Nanobody substitutions against a Deefgea phosphate ABC transporter substrate-binding protein

A phenylalanine projects from a helix of the target, the phosphate ABC transporter substrate-binding protein from Deefgea, with alanines, charged residues and a basic loop nearby. All structures and outcomes here come from comparing computed models, and none is measured.

Target: MMKNSLLITLMALCINSANAELWVITNQQSNVSTLTPQQVSDVYLGRLLGNNTPLQPIEINSDELRRRFYFALTGKPLVKIDAYWARLQFAGQQKPPRRLADQTSVIKSISLNQDQIGFIEANSLPSNSGVKVVLKLE

Starting nanobody: QVQLQESGGGLVQAGGSLRLSCAASGTVSSIKHMGWYRQAPGKERELVAGILGPDDTLYADSVKSRFTISRDNAKNTVYLQMNSLKPEDTAVYYCAALLRRDYRSPYWGQGTQVTVSS

The predicted pose of the binder on its target:
Amino acid sequence: MMKNSLLITLMALCINSANAELWVITNQQSNVSTLTPQQVSDVYLGRLLGNNTPLQPIEINSDELRRRFYFALTGKPLVKIDAYWARLQFAGQQKPPRRLADQTSVIKSISLNQDQIGFIEANSLPSNSGVKVVLKLE
Amino acid sequence: QVQLQESGGGLVQAGGSLRLSCAASGTVSSIKHMGWYRQAPGKERELVAGILGPDDTLYADSVKSRFTISRDNAKNTVYLQMNSLKPEDTAVYYCAALLRRDYRSPYWGQGTQVTVSS
């Protein structure tokens, strides 16, 4: 009884942890099909892609997910990413990516906006969500 | 809500020094970064200094080596030590804070006047 219940609990926790890779998503109807890590990095650091249609980066309001995302994407710690944006914002040059409250909000916003890009944990993507995966990180 | 209160401005002769303070109150745990701006009459507001982390500061070229920004986390206060002041440093100095949740729109203090006479 206790051993089987512990295994079920551990399997549920392990499944959540093991399936916690990060996926970069866009609108289902977007002309973007796949992106490289460098292209995603350029978008999230406010740089132009080679096409003429800029993508609008969205973040989730979670320092843990942002830390994992930016480290997987750039190899830099989150404090350096935040300082990069603070410098640009203090200089009046660019605003950092917009943050939404949770992963459900990120998915919904992207499903309604063809020019948006975001990231989520893979296990948070429901079927028929109106978004598609363009890069798998981690 | 966050409130920022500047102090330490005033009239000083060229070559002199002043130390500005910006005390933060309210939900101070929401503050991520702080900095100082200034606006001289007839000019656009410009960045003076920013403190982005314990070892991460930035300065406008016009104030490098003369100004030092620092932070006392225990007092939730940011300082701007201004040495070797020049008449062109005359301006209203504003404290700014970037908040963790709403870092796209800075909070501003009311400003403190610094006047450097020749």

Numbering is sequential along each chain. At the start, binder H33 (CDR1), Y37 and L47 (framework), L52 (CDR2) and L98 (CDR3) surround target F90. Every substitution is in the binder, and each mutant is compared with the template, the best design so far.

L98→I in CDR3 ranks about level with the template. The leucine rests against target A86, Q89 and F90, but the mutant cannot be placed reliably, so its contacts are unknown. The leucine stays.

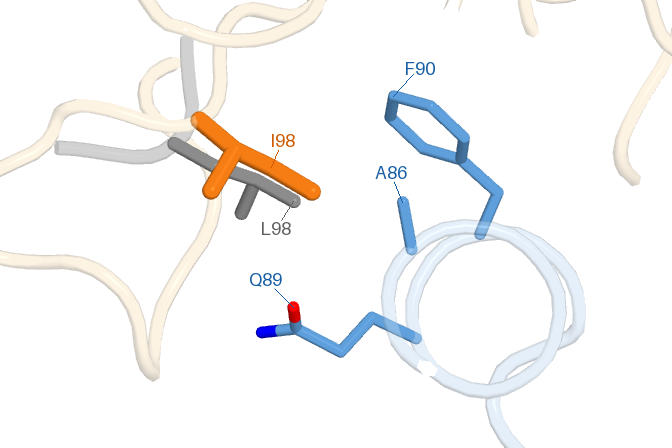
L98→I beside target A86, Q89 and F90, with the old side chain gray, the new one orange and the target's residues blue. These views use one predicted model apiece and draw its polar contacts as dashes; the text goes by what most predictions agree on, which may be fewer bonds.

H33→Y in CDR1 is predicted to bind far better. The tyrosine keeps the histidine's contacts with target A86 and F90, reaches target D82, and hydrogen-bonds to the backbone of target A83. The larger ring probably covers more of the helix, where small alanines leave room to approach. This mutant becomes the template.

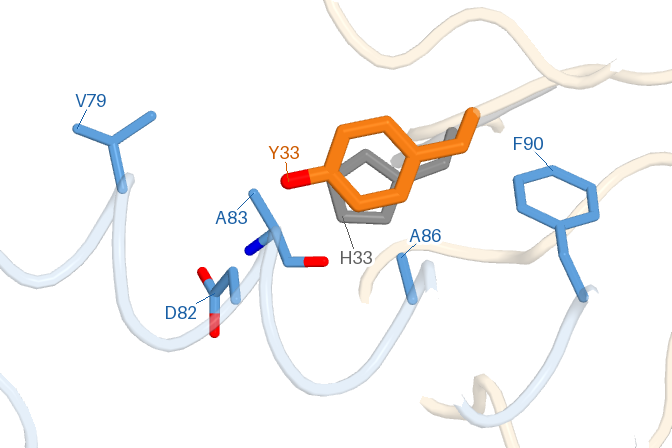
H33→Y with target D82, A83, A86 and F90.

With R104→F in CDR3, predicted affinity decreases sharply. The arginine lies along target K95, P96 and R98, hydrogen-bonds to the target P96 backbone, and uses its own backbone to bond to target Q89 and K95. The mutant has no dependable pose, but a phenyl ring cannot replace the side-chain hydrogen bond, which may contribute. The arginine is retained.

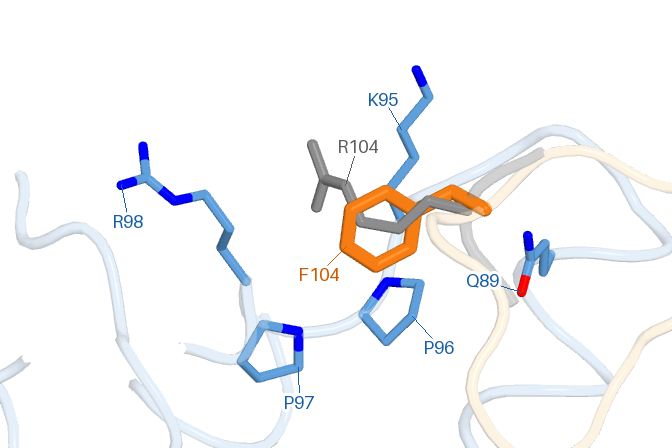
R104→F near target Q89, K95, P96 and R98.

Y103→R in CDR3 ranks far lower and is dropped. The tyrosine contacts target D82, W85, A86 and P96, and its backbone bonds to target Q89. An aromatic ring may suit this partly nonpolar patch better than a flexible cation, though the mutant's placement is too uncertain to tell.

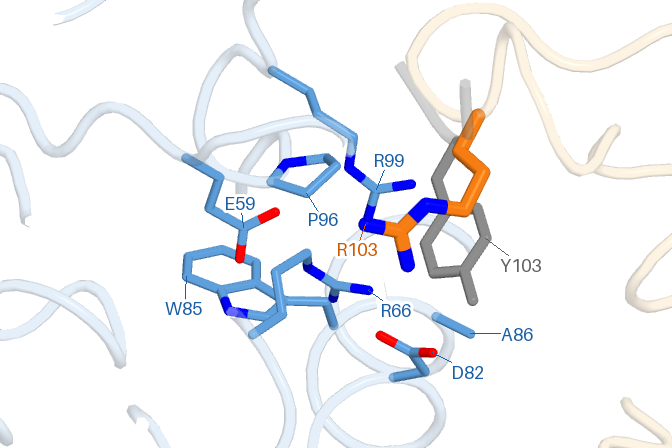
Y103→R among target D82, W85, A86 and P96.

V28→T in CDR1 leaves predicted affinity essentially unchanged. Neither side chain keeps a consistent contact with the target, so the added hydroxyl presumably has little to act on. The template keeps its valine.

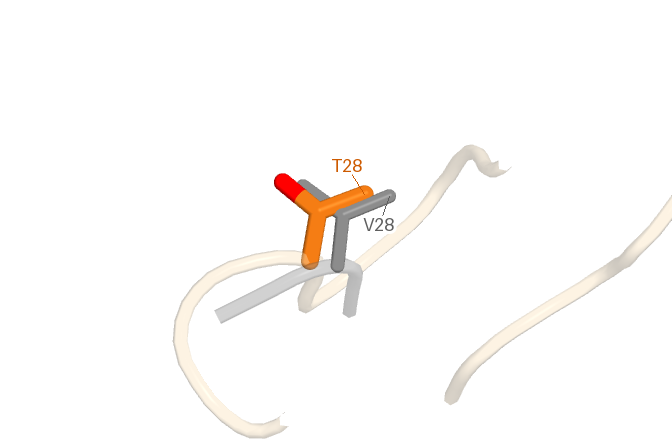
V28→T, with no target residue near enough to draw.

S105→T with P106→L, both in CDR3, is expected to give a stronger binder. Serine and threonine alike only graze target Q89, as does the proline, whereas the leucine reaches target F90. Binder Y103 loses contact with target W85 and P96. Extra nonpolar cover for the phenylalanine is a plausible cause, but the effects of the substitutions cannot be separated. Both enter the template.

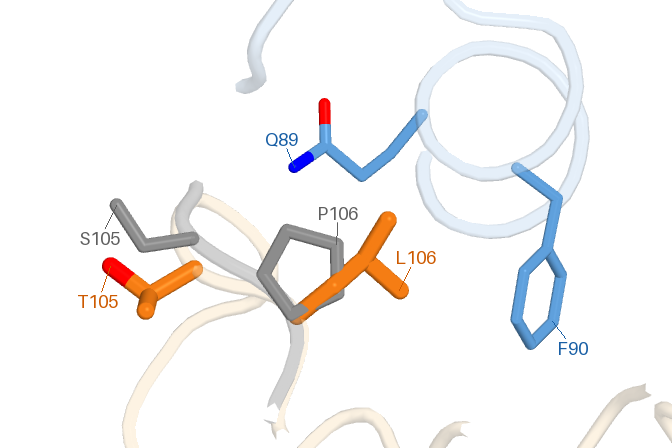
S105→T and P106→L beside target Q89 and F90.

The CDR2 mutant L58→Q is predicted to bind much worse. Leucine spans target R87 and F90, while glutamine touches only R87. Hydrogen bonds from binder Y33 to target A83, and from the backbones of binder R100 and R101 to target R99, also disappear. A polar amide is probably a poor neighbor for the target's ring, and the leucine stays.

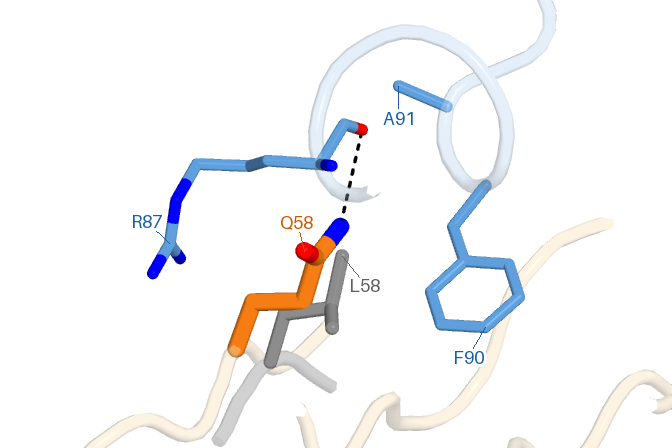
L58→Q with target R87, F90 and A91.

Y103→R, made on the current template, ranks lower. The tyrosine here hydrogen-bonds to target D82 and lies against it and A86. The arginine forms salt bridges with target E59 and D82 and touches P96, but sits close to target R66 and R99, and the backbone bonds to R99 are lost. Repulsion between like charges may offset the new bridges. The template is unchanged.

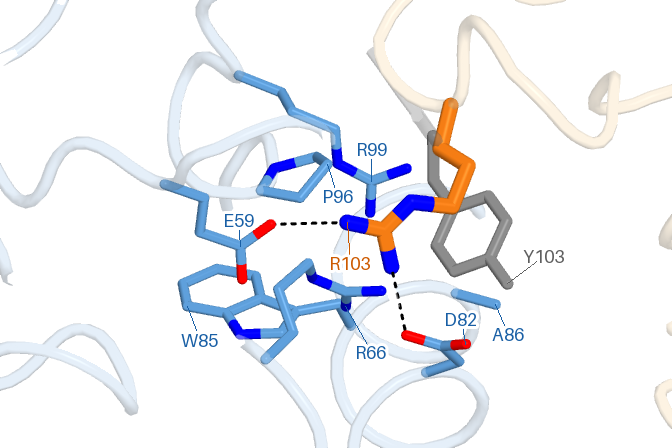
Y103→R among target E59, R66, D82 and R99.

Predicted affinity decreases steeply with L52→E in CDR2. The leucine nestles against target A83, R87 and F90. Glutamate holds no lasting contact, even with the oppositely charged R87, and binder Y33 and Y37 lose contacts too. Burying a carboxylate here is probably too costly, and the substitution is discarded.

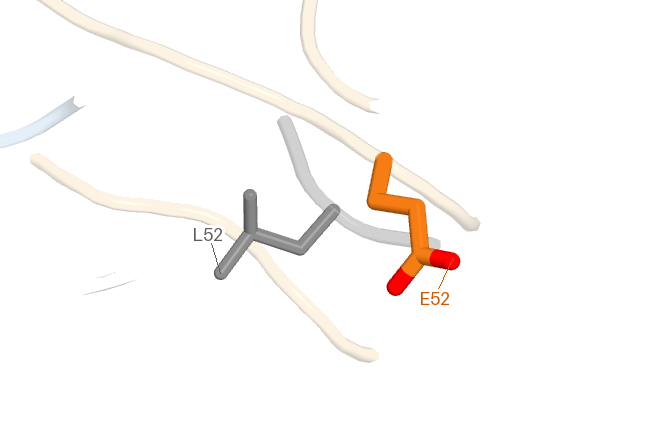
L52→E, with the old binder laid onto the new pose and no target residue close enough to draw.

T105→N in CDR3 is predicted to bind about as well as the template. The threonine only brushes target Q89, while asparagine hydrogen-bonds to target K95, and binder K32 gains a salt bridge to target D82. Hydrogen bonds to target A83 and R99 are lost, so the changes may cancel. Threonine is kept.

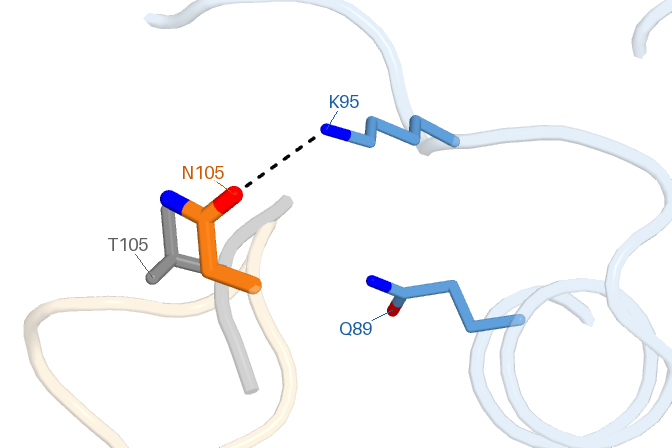
T105→N near target Q89 and K95.

The mutant carrying Y33→R and L98→E is expected to be a weaker binder. The arginine still meets target A86 and F90 but lacks the tyrosine's contacts with D82 and A83. The glutamate touches target F90 but gives up A86 and Q89. Charges seem ill suited to this nonpolar center, although either substitution could be responsible. Neither is carried forward.

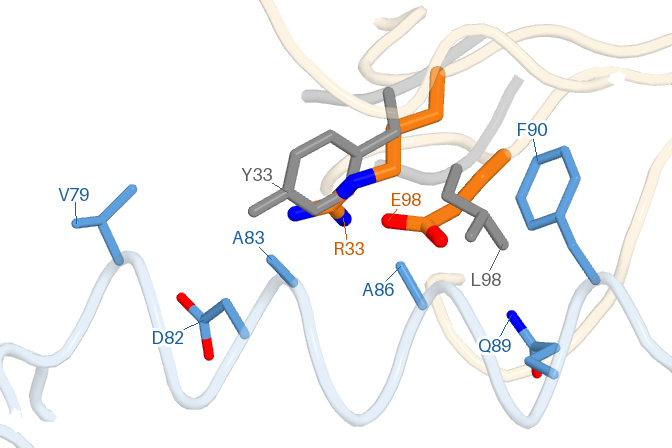
Y33→R and L98→E with target D82, A83, A86, Q89 and F90.

Together, Y33→F and L58→V rank far lower. Without the hydroxyl, the ring stays on target A86 and F90 but loses target D82 and the bond to A83. The shorter valine leaves target F90 and scarcely reaches R87. Lost reach at either position could explain the drop, and the template stands.

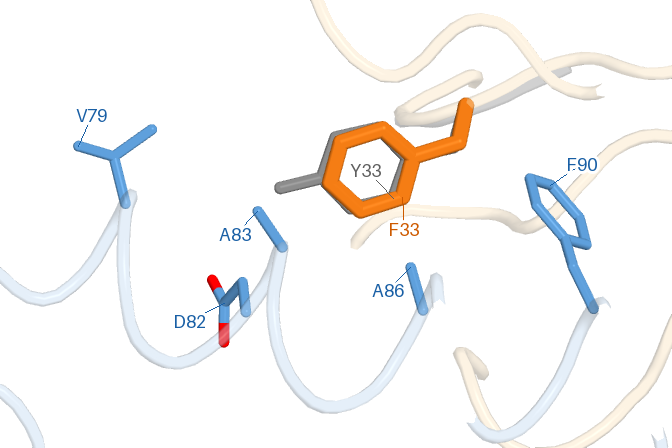
Y33→F beside target D82, A83, A86 and F90.

L52→W is predicted to bind much worse. Tryptophan keeps target R87 and F90 and trades A83 for A86, while binder Y33 loses target D82 and A83, and binder L58 loses target R87. The bulky ring appears to disturb its neighbors. Taken with the glutamate result, this suggests that both size and nonpolar character matter, and leucine remains.

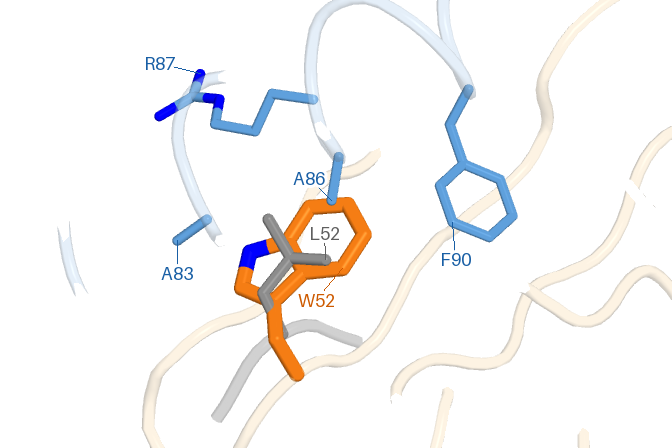
L52→W with target A83, A86, R87 and F90.

With L98→I on the current template, predicted affinity increases. Both isomers contact target A86, Q89 and F90, so the local contacts do not explain the gain. Elsewhere, binder K32 pairs with target D82, binder Y103 trades its bond to D82 for contacts with target P96 and P97, and binder R100 and R101 release target R99. The same substitution is neutral in the starting design, so its effect seems to depend on the changes made since. This mutant becomes the template.

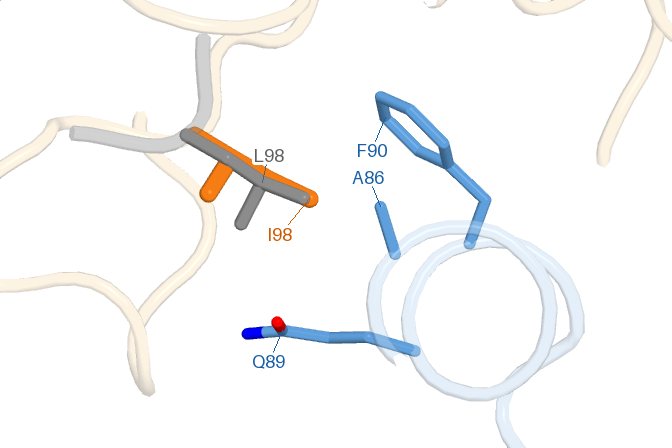
L98→I against target A86, Q89 and F90.

D56→L in CDR2 is expected to make a far weaker binder. The aspartate forms a salt bridge with target R87, whereas leucine leans on target A83. That small nonpolar contact probably cannot make up for the lost charge pair, and the aspartate is retained.

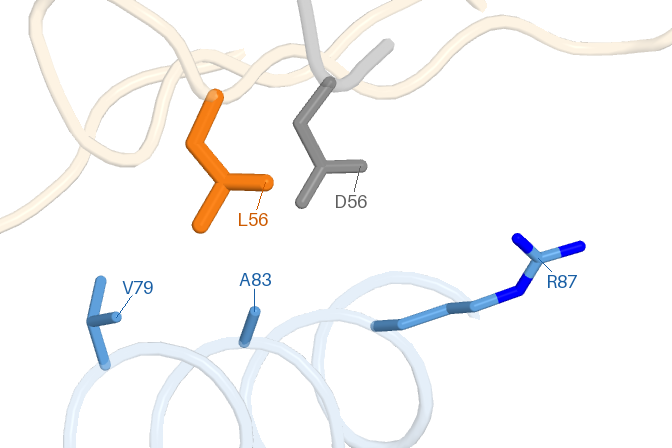
D56→L near target V79, A83 and R87.

L58→I combined with I98→L ranks lower. Isoleucine at binder position 58 keeps target R87 and adds F90, and position 98 keeps the same partners, but binder Y103 loses its bonds to the backbone of target P97 and R99. Undoing the favorable substitution at 98 may account for the decline, and the effect of L58→I alone is unknown. Neither is kept.

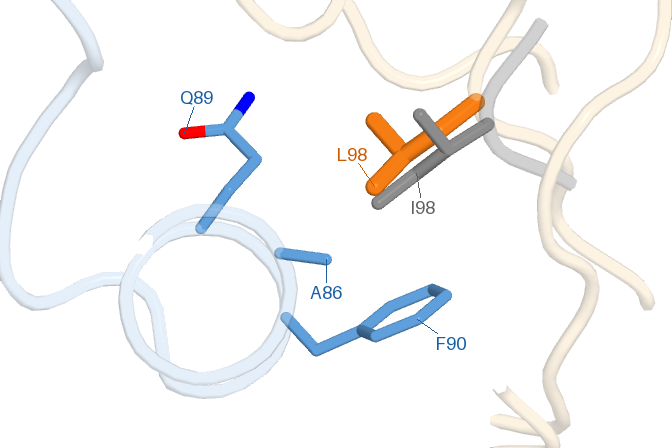
I98→L beside target A86, Q89 and F90.

The best design overall carries H33→Y, L98→I, S105→T and P106→L. It ranks far higher than the start, and its interface is modelled with confidence.

Final nanobody: QVQLQESGGGLVQAGGSLRLSCAASGTVSSIKYMGWYRQAPGKERELVAGILGPDDTLYADSVKSRFTISRDNAKNTVYLQMNSLKPEDTAVYYCAAILRRDYRTLYWGQGTQVTVSS

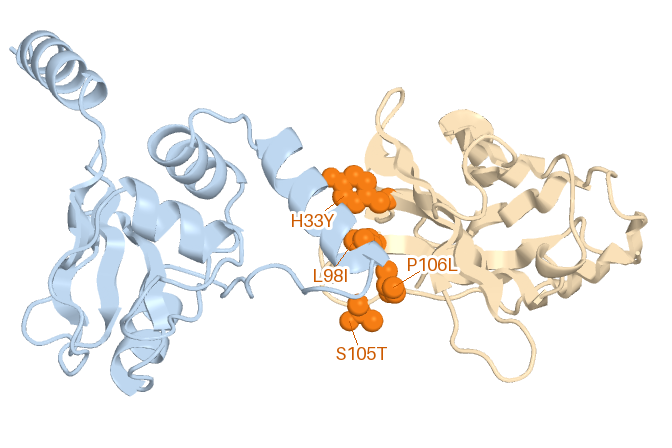
The final complex, with the target pale blue, the binder pale orange and side chains that differ from the start as orange spheres.

The predictions favor a binder that encloses target F90 and the nearby alanines in closely fitted aromatic and aliphatic side chains: binder Y33, Y37, L47, L52, I98 and L106. Tyrosine is preferred to histidine at 33, and isoleucine to leucine at 98 once the other substitutions are present. Target R87 is best served by binder D56 for its charge and binder L58 for packing. Along target Q89 and the loop from K95 to R99, the models prefer binder Y103 and R104, which combine packing with hydrogen bonds to the target's backbone.

On the binder, the predictions argue against negative charge or extra bulk at 52, a polar amide at 58, loss of the acid at 56, arginine at 103, phenylalanine at 104, and charges placed together at 33 and 98. Conservative substitutions at 28 and 105, away from the center of the interface, make little predicted difference.